# Reshaping an antibody interface on a DUF385 protein

The starting design was an antibody Fv modelled against a DUF385 domain-containing protein from Ktedonosporobacter rubrisoli, with both chains resting on the target. All structures and outcomes described here are computational predictions, untested in the laboratory.

Target sequence: MFCSLNSKDDSMATNLAHLASEEVFYLTTIGRVSGRPHKVELWFALNGQTLYILHEGVVGDWIKNVERQPDVLVTIKDTQFTGKARLVKDRKEDELARQLLAGKYQKSADHLVEWVHAPLCFAVDLTI

Starting design: VH: EVQLVESGGGLVQPGGSLRLSCAASGFDISDDTIHWVRQAPGKGLEWVASIDQDFDLTSYADSVKGRFTISADTSKNTAYLQMNSLRAEDTAVYYCARPDDDDGDVSNPGTSLHYWGQGTLVTVSS VL: DIQMTQSPSSLSASVGDRVTITCRASQSILRFLAWYQQKPGKAPKLLIYSASSLQSGVPSRFSGSRSGTDFTLTISSLQPEDFATYYCQQSYRLFTFGQGTKVEIK

Folding the sequences together gives this model.
């Protein structure tokens, strides 16, 4: 029938485009022990309806939580989305995610070099 | 009831080897990230190594890379730190530690170590 | 490597004083910061995680705050049992501890 999908790009893509420049977002996971929602502040990059996160440090609670329950809430500024978290395993997606994150946060080729090569890259597929 | 007990410390000559053990009880060692942190006499805390079995991820401080190996044996519920090519600056009390469960209102974004063993002393001296 | 610069290295205070210890990260670590207390001969004890969240069982006189890359541990009314060394720790990229702050009670 119709496709306002191209017109949807005007409203949803514009909203996501404004959100893409935000420095941080908030990921809400379900605690693997408590069963309660837990919120963490993270850096991110967007590609379409997919949000990317790098994790350089040791594994934290939010990673263990999404491993058990991948359904998450994503809050960027005042806008909330549901999504599904996953570890990025595809090489091309991994390279793209790191390029997007480097472009957003890396001030020079010598800045955040080890972070850009972090061992874990996660994606959140947003439900829109 | 979560407990961590380190063992295997002692006196060793420079260039020698030693294996430390971290015996866990009250939880399955495969369910959590396990960490080694050391403290030289009269000095501050220094992270050494970490293992997460779910992600098959090991991490090491630059000061020990290539010399130390962290591992775990789930059948014995025990983590290990194999220390090779030991140097005088490796002299320290070695702690094993793990994070708390996520019981609070705010998720721990990284790792904060709630459970600690009592430590085992490694002395590297001629 | 992320450097954690902790200050002061030591301080002396009276019971009831407000004590403030600062820790500065060499780059952004968001809220990936913890504070520990360590008494002689004992393992460290976690006080604060996620920059400002109080660990269960820790007295409410302890608090943590963040302003950019500057982090603060505050003891609102120092008690005799608070004589200890305090460490900050980042876990944004691997692990780094500050050098420690020794708090002595007069």
């Amino acid at each position: 029938m119709f496709c306002s999908l191209n017109s949807k790009d005007d409203s949803m893509a514009t909203n996501l485009a404004h959100l893409a420049s935000e420095e941080v977002f908030y990921l809400t996971t379900i605690g693997r022990v408590s069963g309660r929602p837990h919120k963490v502040e993270l850096w991110f990059a967007l590609n379409g309806q997919t949000l990317y996160i790098l994790h350089e440090g040791v594994v934290g609670d939010w990673i263990k939580n999404v491993e058990r329950q991948p359904d998450v809430l994503v809050t960027i500024k005042d806008t909330q989305f549901t999504g599904k978290a996953r570890l990025v395993k595809d090489r091309k997606e991994d390279e793209l995610a790191r390029q997007l994150l480097a472009g957003k946060y890396q001030k020079s080729a010598d800045h955040l070099v080890e972070w850009v090569h972090a061992p874990l890259c996660f994606a959140v597929d947003l439900t829109i | 009831e979560v407990q961590l007990v380190e063992s295997g410390g002692g006196l060793v000559q420079p260039g020698g080897s030693l294996r430390l053990s971290c015996a866990a009880s009250g939880f399955d060692i495969s369910d959590d990230t396990i960490h080694w942190v050391r403290q030289a006499p009269g000095k501050g805390l220094e992270w050494v190594a970490s293992i997460d079995q779910d992600f098959d991820l090991t991490s090491y401080a630059d000061s020990v890379k290539g010399r130390f190996t962290i591992s775990a044996d789930t059948s014995k519920n025990t983590a290990y730190l194999q220390m090779n090519s030991l140097r005088a600056e490796d002299t320290a009390v070695y702690y094993c530690a793990r994070p708390d469960d996520d019981d609070g209102d705010v998720s721990n974004p990284g790792t904060s170590l709630h459970y600690w063993g009592q430590g085992t002393l490694v002395t590297v001296s001629s | 490597d992320i450097q954690m610069t902790q200050s002061p290295s030591s301080l002396s205070a009276s019971v009831g004083d407000r004590v403030t210890i600062t820790c500065r990260a060499s780059q952004s670590i968001l809220r990936f910061l913890a504070w520990y207390q360590q008494k002689p001969g004992k393992a460290p004890k976690l006080l604060i995680y996620s920059a400002s969240s109080l660990q269960s069982g820790v007295p409410s006189r302890f608090s943590g705050s963040r302003s950019g890359t500057d982090f603060t541990l505050t003891i609102s009314s120092l008690q005799p049992e608070d004589f200890a060394t305090y460490y900050c720790q980042q876990s944004y990229r691997l692990f780094t501890f500050g050098q420690g702050t020794k708090v002595e009670i007069k």

Numbering is sequential along each chain. Antibody residues are marked heavy or light, and unmarked residues belong to the target.

In CDR-H2, heavy F55 lay on a hydrophobic patch of V59, I63, L87, L120 and F122, while heavy D52 and heavy D54 formed salt bridges with K64. CDR-H3 ran along the stretch from G31 to V40 and reached D61. The light chain covered L42, W43 and W115, and light R93 paired with E56 and E114.

## The charged contacts and CDR-H3

Heavy V106->T / light R93->K underperformed the starting design in silico. Heavy T106 gained a backbone hydrogen bond to H38, but light K93 kept only the E114 salt bridge, and heavy D102 lost its links to R32, D61 and N65. Lysine may span two carboxylates less easily than arginine does, though neither substitution was tried alone.

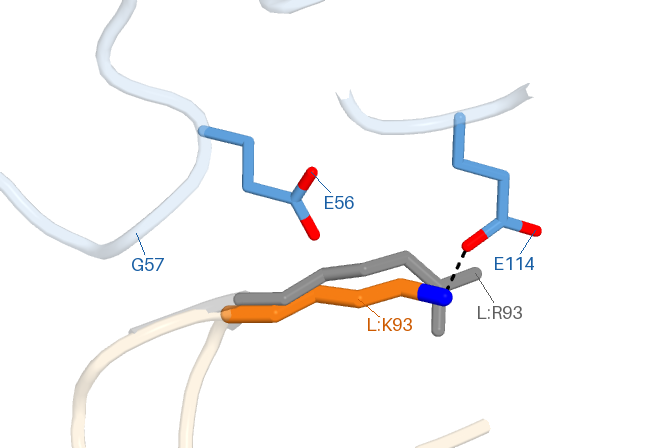
Light R93->K near E56, G57 and E114, with the old side chain in gray, the new one in orange and target residues in blue. In every panel, a dashed line is a polar contact in that particular model; the description keeps to bonds found in a majority of the models.

The variant heavy D52->T / heavy S107->Y / light R31->Q underperformed by a wide margin. Beforehand, heavy D52 had contacted V59 and K64, heavy S107 had rested on H38, and light R31 had grazed E41. The variant could not be placed reliably on the target, so its contacts offered no explanation. The starting design remained the working design.

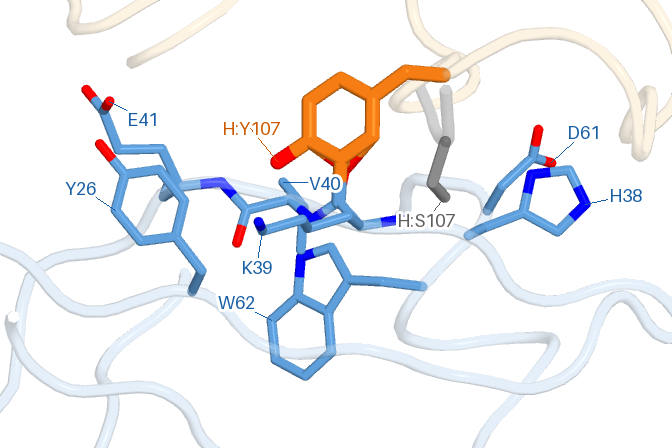
Heavy S107->Y, shown with H38, K39, V40, D61 and W62.

Heavy N108->D greatly outperformed the starting design in silico and became the working design. The asparagine had engaged only D61. The aspartate lay against H38, V40 and D61, paired its backbone with that of K39, and hydrogen-bonded to the W62 backbone. Elsewhere, heavy D32 took over the R32 salt bridge from heavy D102.

W62 sits near the start of a helix, where exposed backbone NH groups often welcome a carboxylate. That interaction, with the broader packing, plausibly outweighed repulsion from nearby D61.

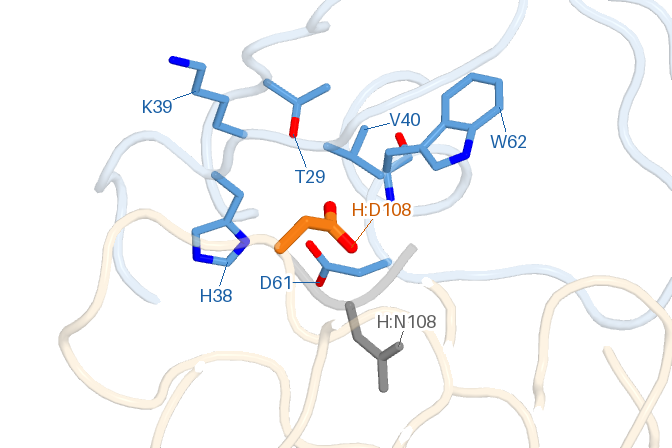
Heavy N108->D among H38, K39, V40, D61 and W62.

Next door, heavy P109->S underperformed the new working design severely. Proline had fitted against H38 and D61, whereas serine only brushed V40 and D61, and heavy D101 lost contact with V33. In this version of the loop, the ring's packing or rigidity apparently mattered.

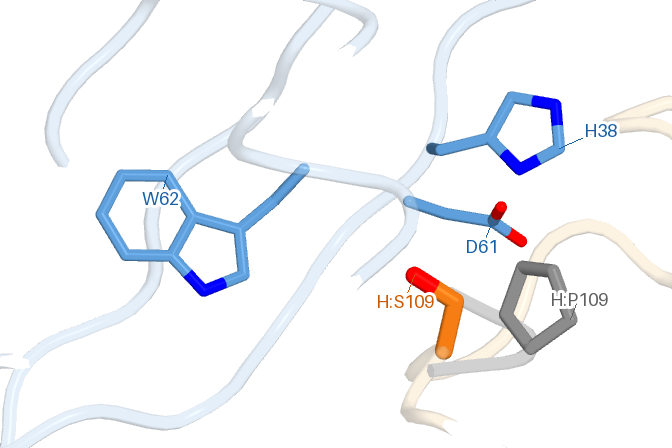
Heavy P109->S beside H38, D61 and W62.

Heavy V106->D / heavy P109->S / light Y92->F outperformed the working design, and all three substitutions were carried forward. Heavy D106 preserved the valine's backbone pairing with K39, and the backbone of heavy S109 now hydrogen-bonded to D61. Light F92 exchanged the tyrosine's hydrogen bond to W115 for packing against both W43 and W115.

A phenyl ring suits two tryptophans, and an acid may suit the surroundings of K39, but their contributions could not be separated. The same serine had been costly alone, so its companions apparently either offset or removed that cost.

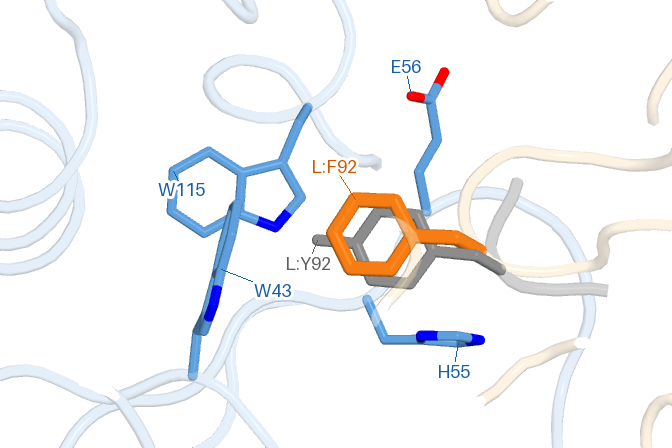
Light Y92->F with W43, H55, E56 and W115.

## Around D61 and K64

With heavy D102->E / heavy G110->Y, the antibody underperformed in silico. The tyrosine spread over V59, G60, D61 and K64, where glycine had made little contact. However, heavy E102 lost the aspartate's hold on G31, R32 and H38, and heavy F55 slipped off F122. Heavy D103 picked up some similar contacts, but the gains seemingly did not repay the losses.

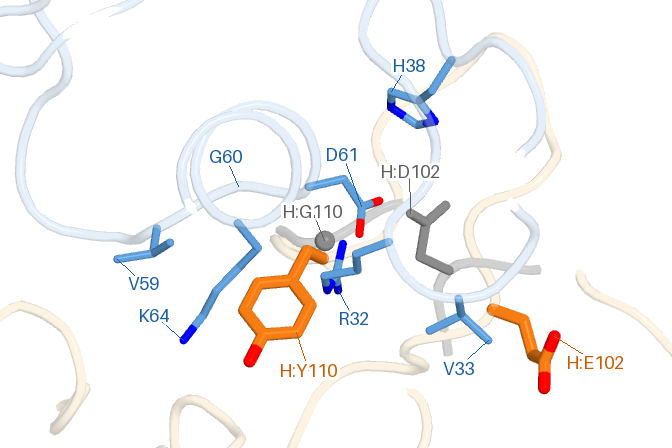
Heavy D102->E / heavy G110->Y, shown with R32, H38, V59, D61 and K64.

Heavy T33->F / heavy D106->Y / heavy D108->K performed about level with the working design and was not kept. Heavy F33 turned a glancing contact into packing against V58, V59, G60, I63 and K64, and heavy Y106 lay along P37, H38 and K39. Heavy K108 gave up the W62 hydrogen bond and its packing, making only a backbone hydrogen bond to H38. Heavy D52 and heavy F55 also left V59, so gains and losses may have cancelled.

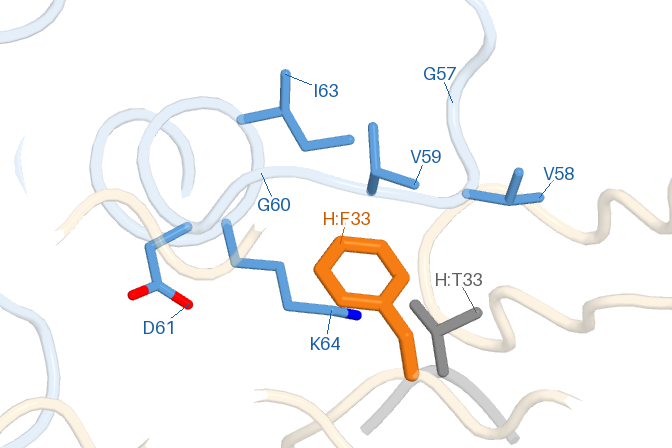
Heavy T33->F near V58, V59, G60, I63 and K64.

Heavy D52->Y / heavy S109->N / light S91->D underperformed sharply. The tyrosine kept V59 and hydrogen-bonded to E67, but both CDR-H2 salt bridges to K64 vanished, although heavy D32 formed one instead. Heavy N109 still bonded to D61 through its backbone, and light D91, like the serine before it, found no stable partner. Disruption around K64 is one plausible cause, and the added light-chain charge another.

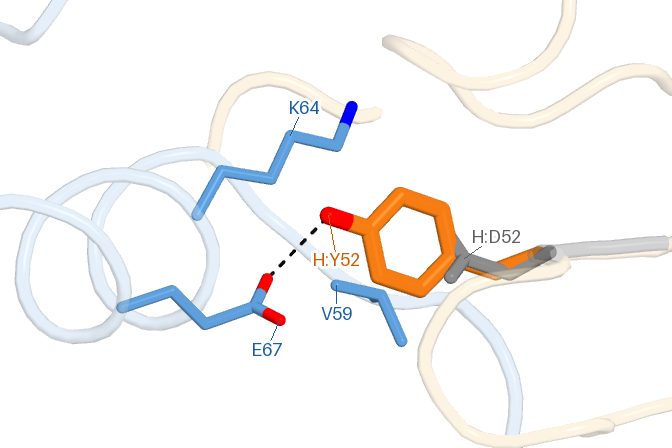
Heavy D52->Y beside V59, K64 and E67.

The combination heavy T33->S / heavy D54->E / heavy D102->S underperformed in silico. Heavy position 33 stayed marginal. Heavy E54 lost the K64 salt bridge while remaining near the negative charge of E67, and heavy S102 merely grazed V33 in place of the contacts with G31, R32 and H38. The glutamate showed that conserving a charge need not conserve its pairing.

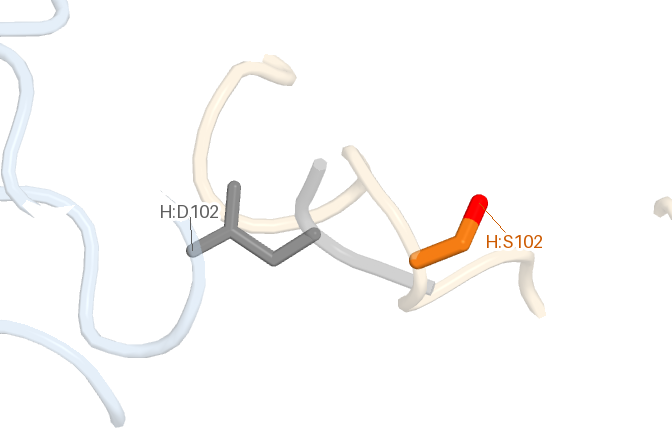
Heavy D102->S, with the old binder laid onto the new pose and no target residue close enough to draw.

Heavy D31->E, in CDR-H1, made no appreciable difference and was not adopted. Both residues hydrogen-bonded to K64 through their backbone, which probably explains why side-chain length mattered little here.

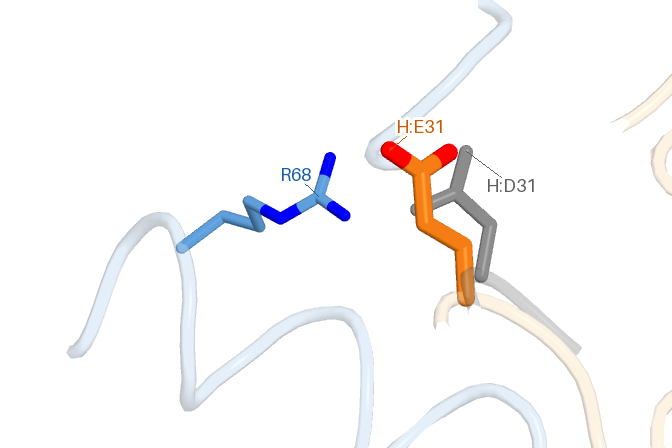
Heavy D31->E, shown with R68.

## The CDR-H3 loop and its neighbours

Heavy D108->F underperformed the working design. The aspartate's packing against V40 and D61 and its hydrogen bond to W62 gave way to faint contact with K39. Phenylalanine has no side-chain acceptor for a backbone NH, and its bulk apparently found nothing to compensate.

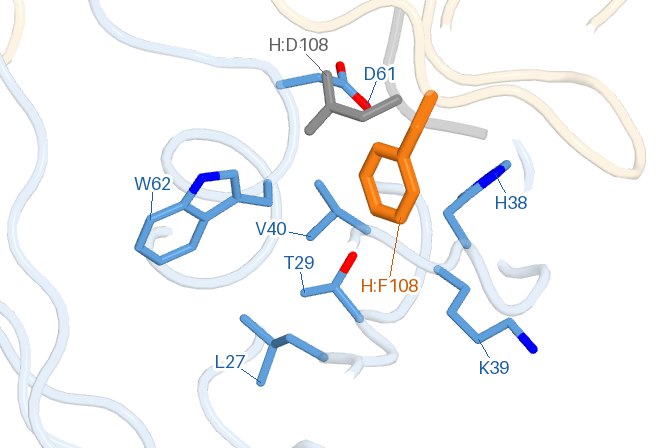
Heavy D108->F among H38, K39, V40, D61 and W62.

For heavy D54->Y / heavy D102->E / heavy G110->R, the underperformance was large. Heavy Y54 hydrogen-bonded to E67 but surrendered the K64 salt bridge, and heavy E102 again had no lasting contact. Heavy R110 leaned on D61 more than glycine had, without forming a salt bridge. Losing the contacts of two aspartates at once may account for the size of the drop.

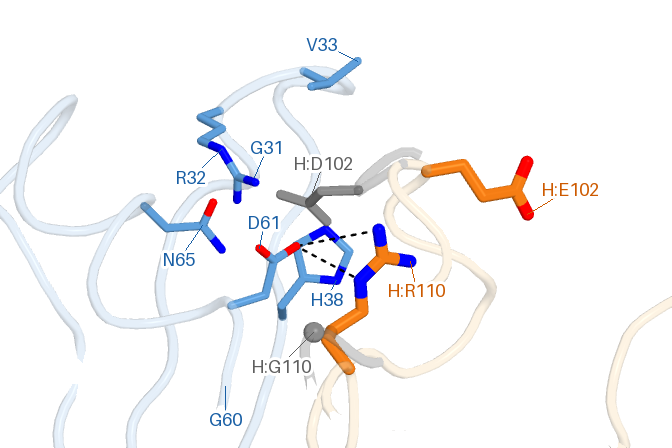
Heavy D102->E / heavy G110->R, shown with G31, R32, H38, G60 and D61.

Replacing two glycines, heavy G104->L / heavy G110->S underperformed in silico. Heavy L104 lost even the slight contact with R36 and H38, whereas heavy S110 settled against G60 and D61 and hydrogen-bonded to the latter. Heavy D54 stopped packing against E67, and heavy F55 left F122. The local contacts did not explain the result well, though either glycine may have allowed a useful backbone shape.

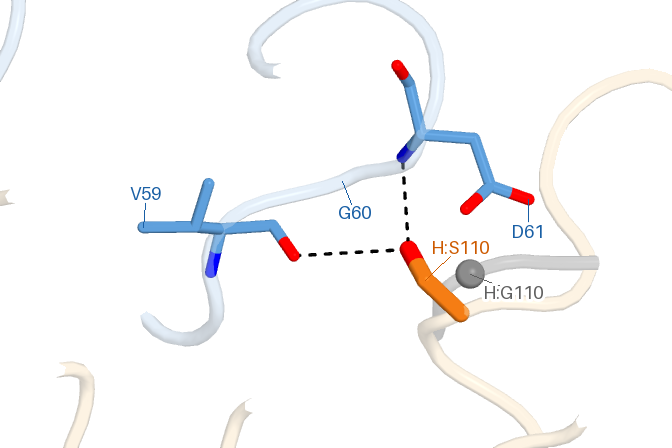
Heavy G110->S next to V59, G60 and D61.

## The hydrophobic patch and surrounding loops

Heavy F55->L underperformed the working design. The ring had spanned V59, I63, E67, L120 and F122, but leucine reached only V59, and neighbouring heavy D54 lost its K64 salt bridge. Hydrophobicity alone seemed insufficient here, since the patch apparently called for a broad, flat side chain.

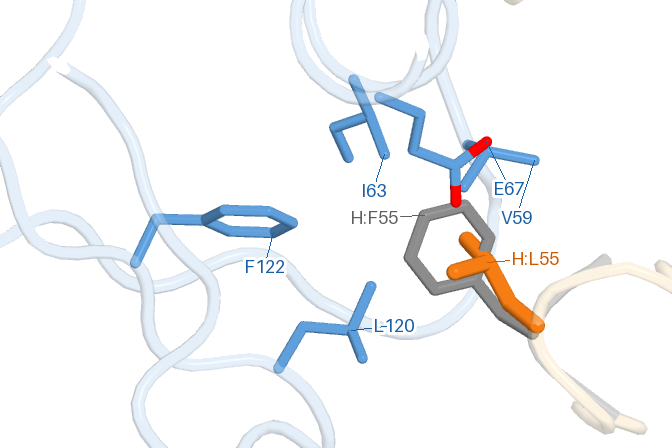
Heavy F55->L with V59, I63, E67, L120 and F122.

Heavy D101->P / light F95->L outperformed in silico, and both substitutions entered the working design. Proline rested on V33, where the aspartate no longer had a stable contact, while light L95 gave up the phenylalanine's contact with V58. Elsewhere, heavy T33 met V59, heavy L57 met L120, and heavy S59 hydrogen-bonded to the G57 backbone. Proline may have steadied CDR-H3, or the smaller leucine may have let the heavy chain settle closer.

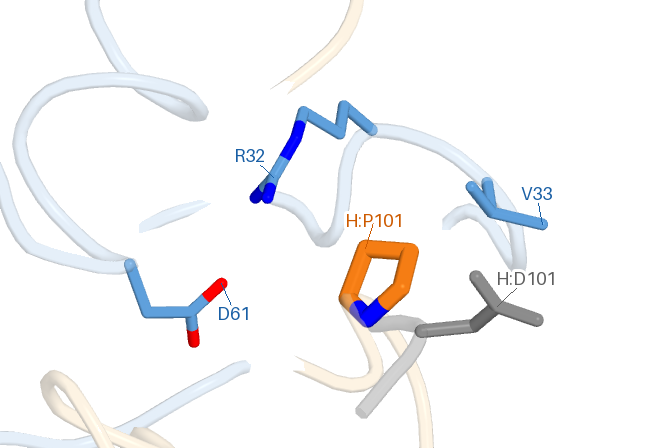
Heavy D101->P near R32, V33 and D61.

Light L94->F roughly matched the working design, which stayed unchanged. Either side chain lay against G57, so the larger ring found no new partner. Heavy-chain contacts with L87, L120 and the G57 backbone were lost without an evident penalty.

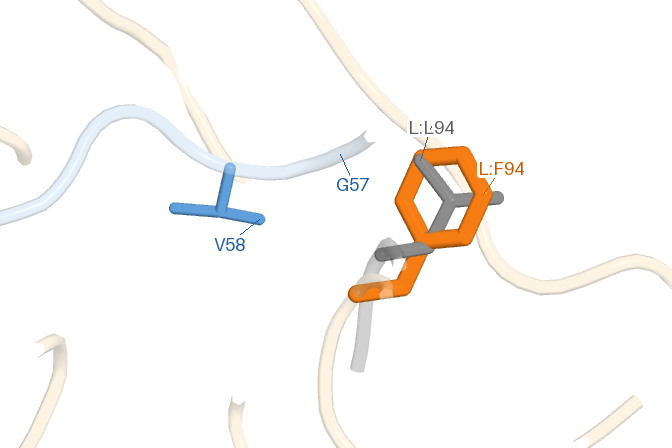
Light L94->F beside G57 and V58.

Heavy D52->S / heavy L57->R / light R93->Q underperformed in silico. Heavy R57 still lay across P119 and L120, but heavy S52 and light Q93 replaced salt bridges to K64 and E114, respectively, with hydrogen bonds. Heavy F55 also lost L87. The missing charge pairs may have been responsible, despite a new one between heavy D105 and R36.

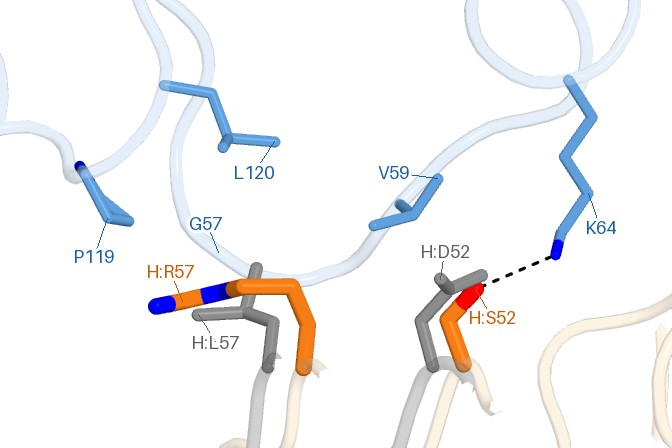
Heavy D52->S / heavy L57->R, shown with G57, V59, K64, P119 and L120.

## The interface as a whole

The best design carried heavy D101->P / heavy V106->D / heavy N108->D / heavy P109->S / light Y92->F / light F95->L. It far outperformed the starting design in silico, and its interface was predicted with confidence.

Final design: VH: EVQLVESGGGLVQPGGSLRLSCAASGFDISDDTIHWVRQAPGKGLEWVASIDQDFDLTSYADSVKGRFTISADTSKNTAYLQMNSLRAEDTAVYYCARPDPDDGDDSDSGTSLHYWGQGTLVTVSS VL: DIQMTQSPSSLSASVGDRVTITCRASQSILRFLAWYQQKPGKAPKLLIYSASSLQSGVPSRFSGSRSGTDFTLTISSLQPEDFATYYCQQSFRLLTFGQGTKVEIK

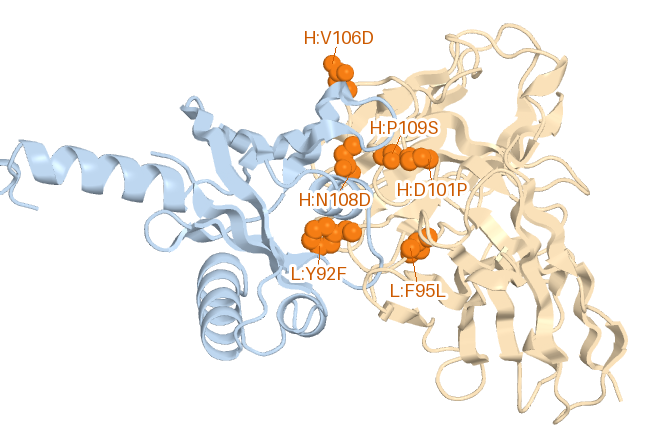
The whole final complex, with the target in pale blue, the binder in pale orange and side chains that differ from the start as orange spheres.

The predictions most clearly favored aspartate at heavy position 108, reaching the W62 backbone, and phenylalanine at heavy position 55, covering the patch around I63, L120 and F122. Single substitutions supported both. Combined variants also pointed to aspartates at heavy positions 52 and 54 for K64, aspartate at heavy position 102 near H38, and arginine at light position 93 for E114. Heavy P101 against V33 and light F92 against W43 and W115 belonged to favored combinations, though neither was isolated.

The predictions disfavored variants that lengthened heavy D54 or heavy D102 to glutamate, removed the CDR-H2 salt bridges, or replaced heavy G110. Serine at heavy position 109 was favored only alongside other substitutions. Added bulk often made new contacts without improving the design. Overall, the modelled target preferred short, well-placed acidic side chains at its polar sites and aromatic rings on its broad hydrophobic surfaces.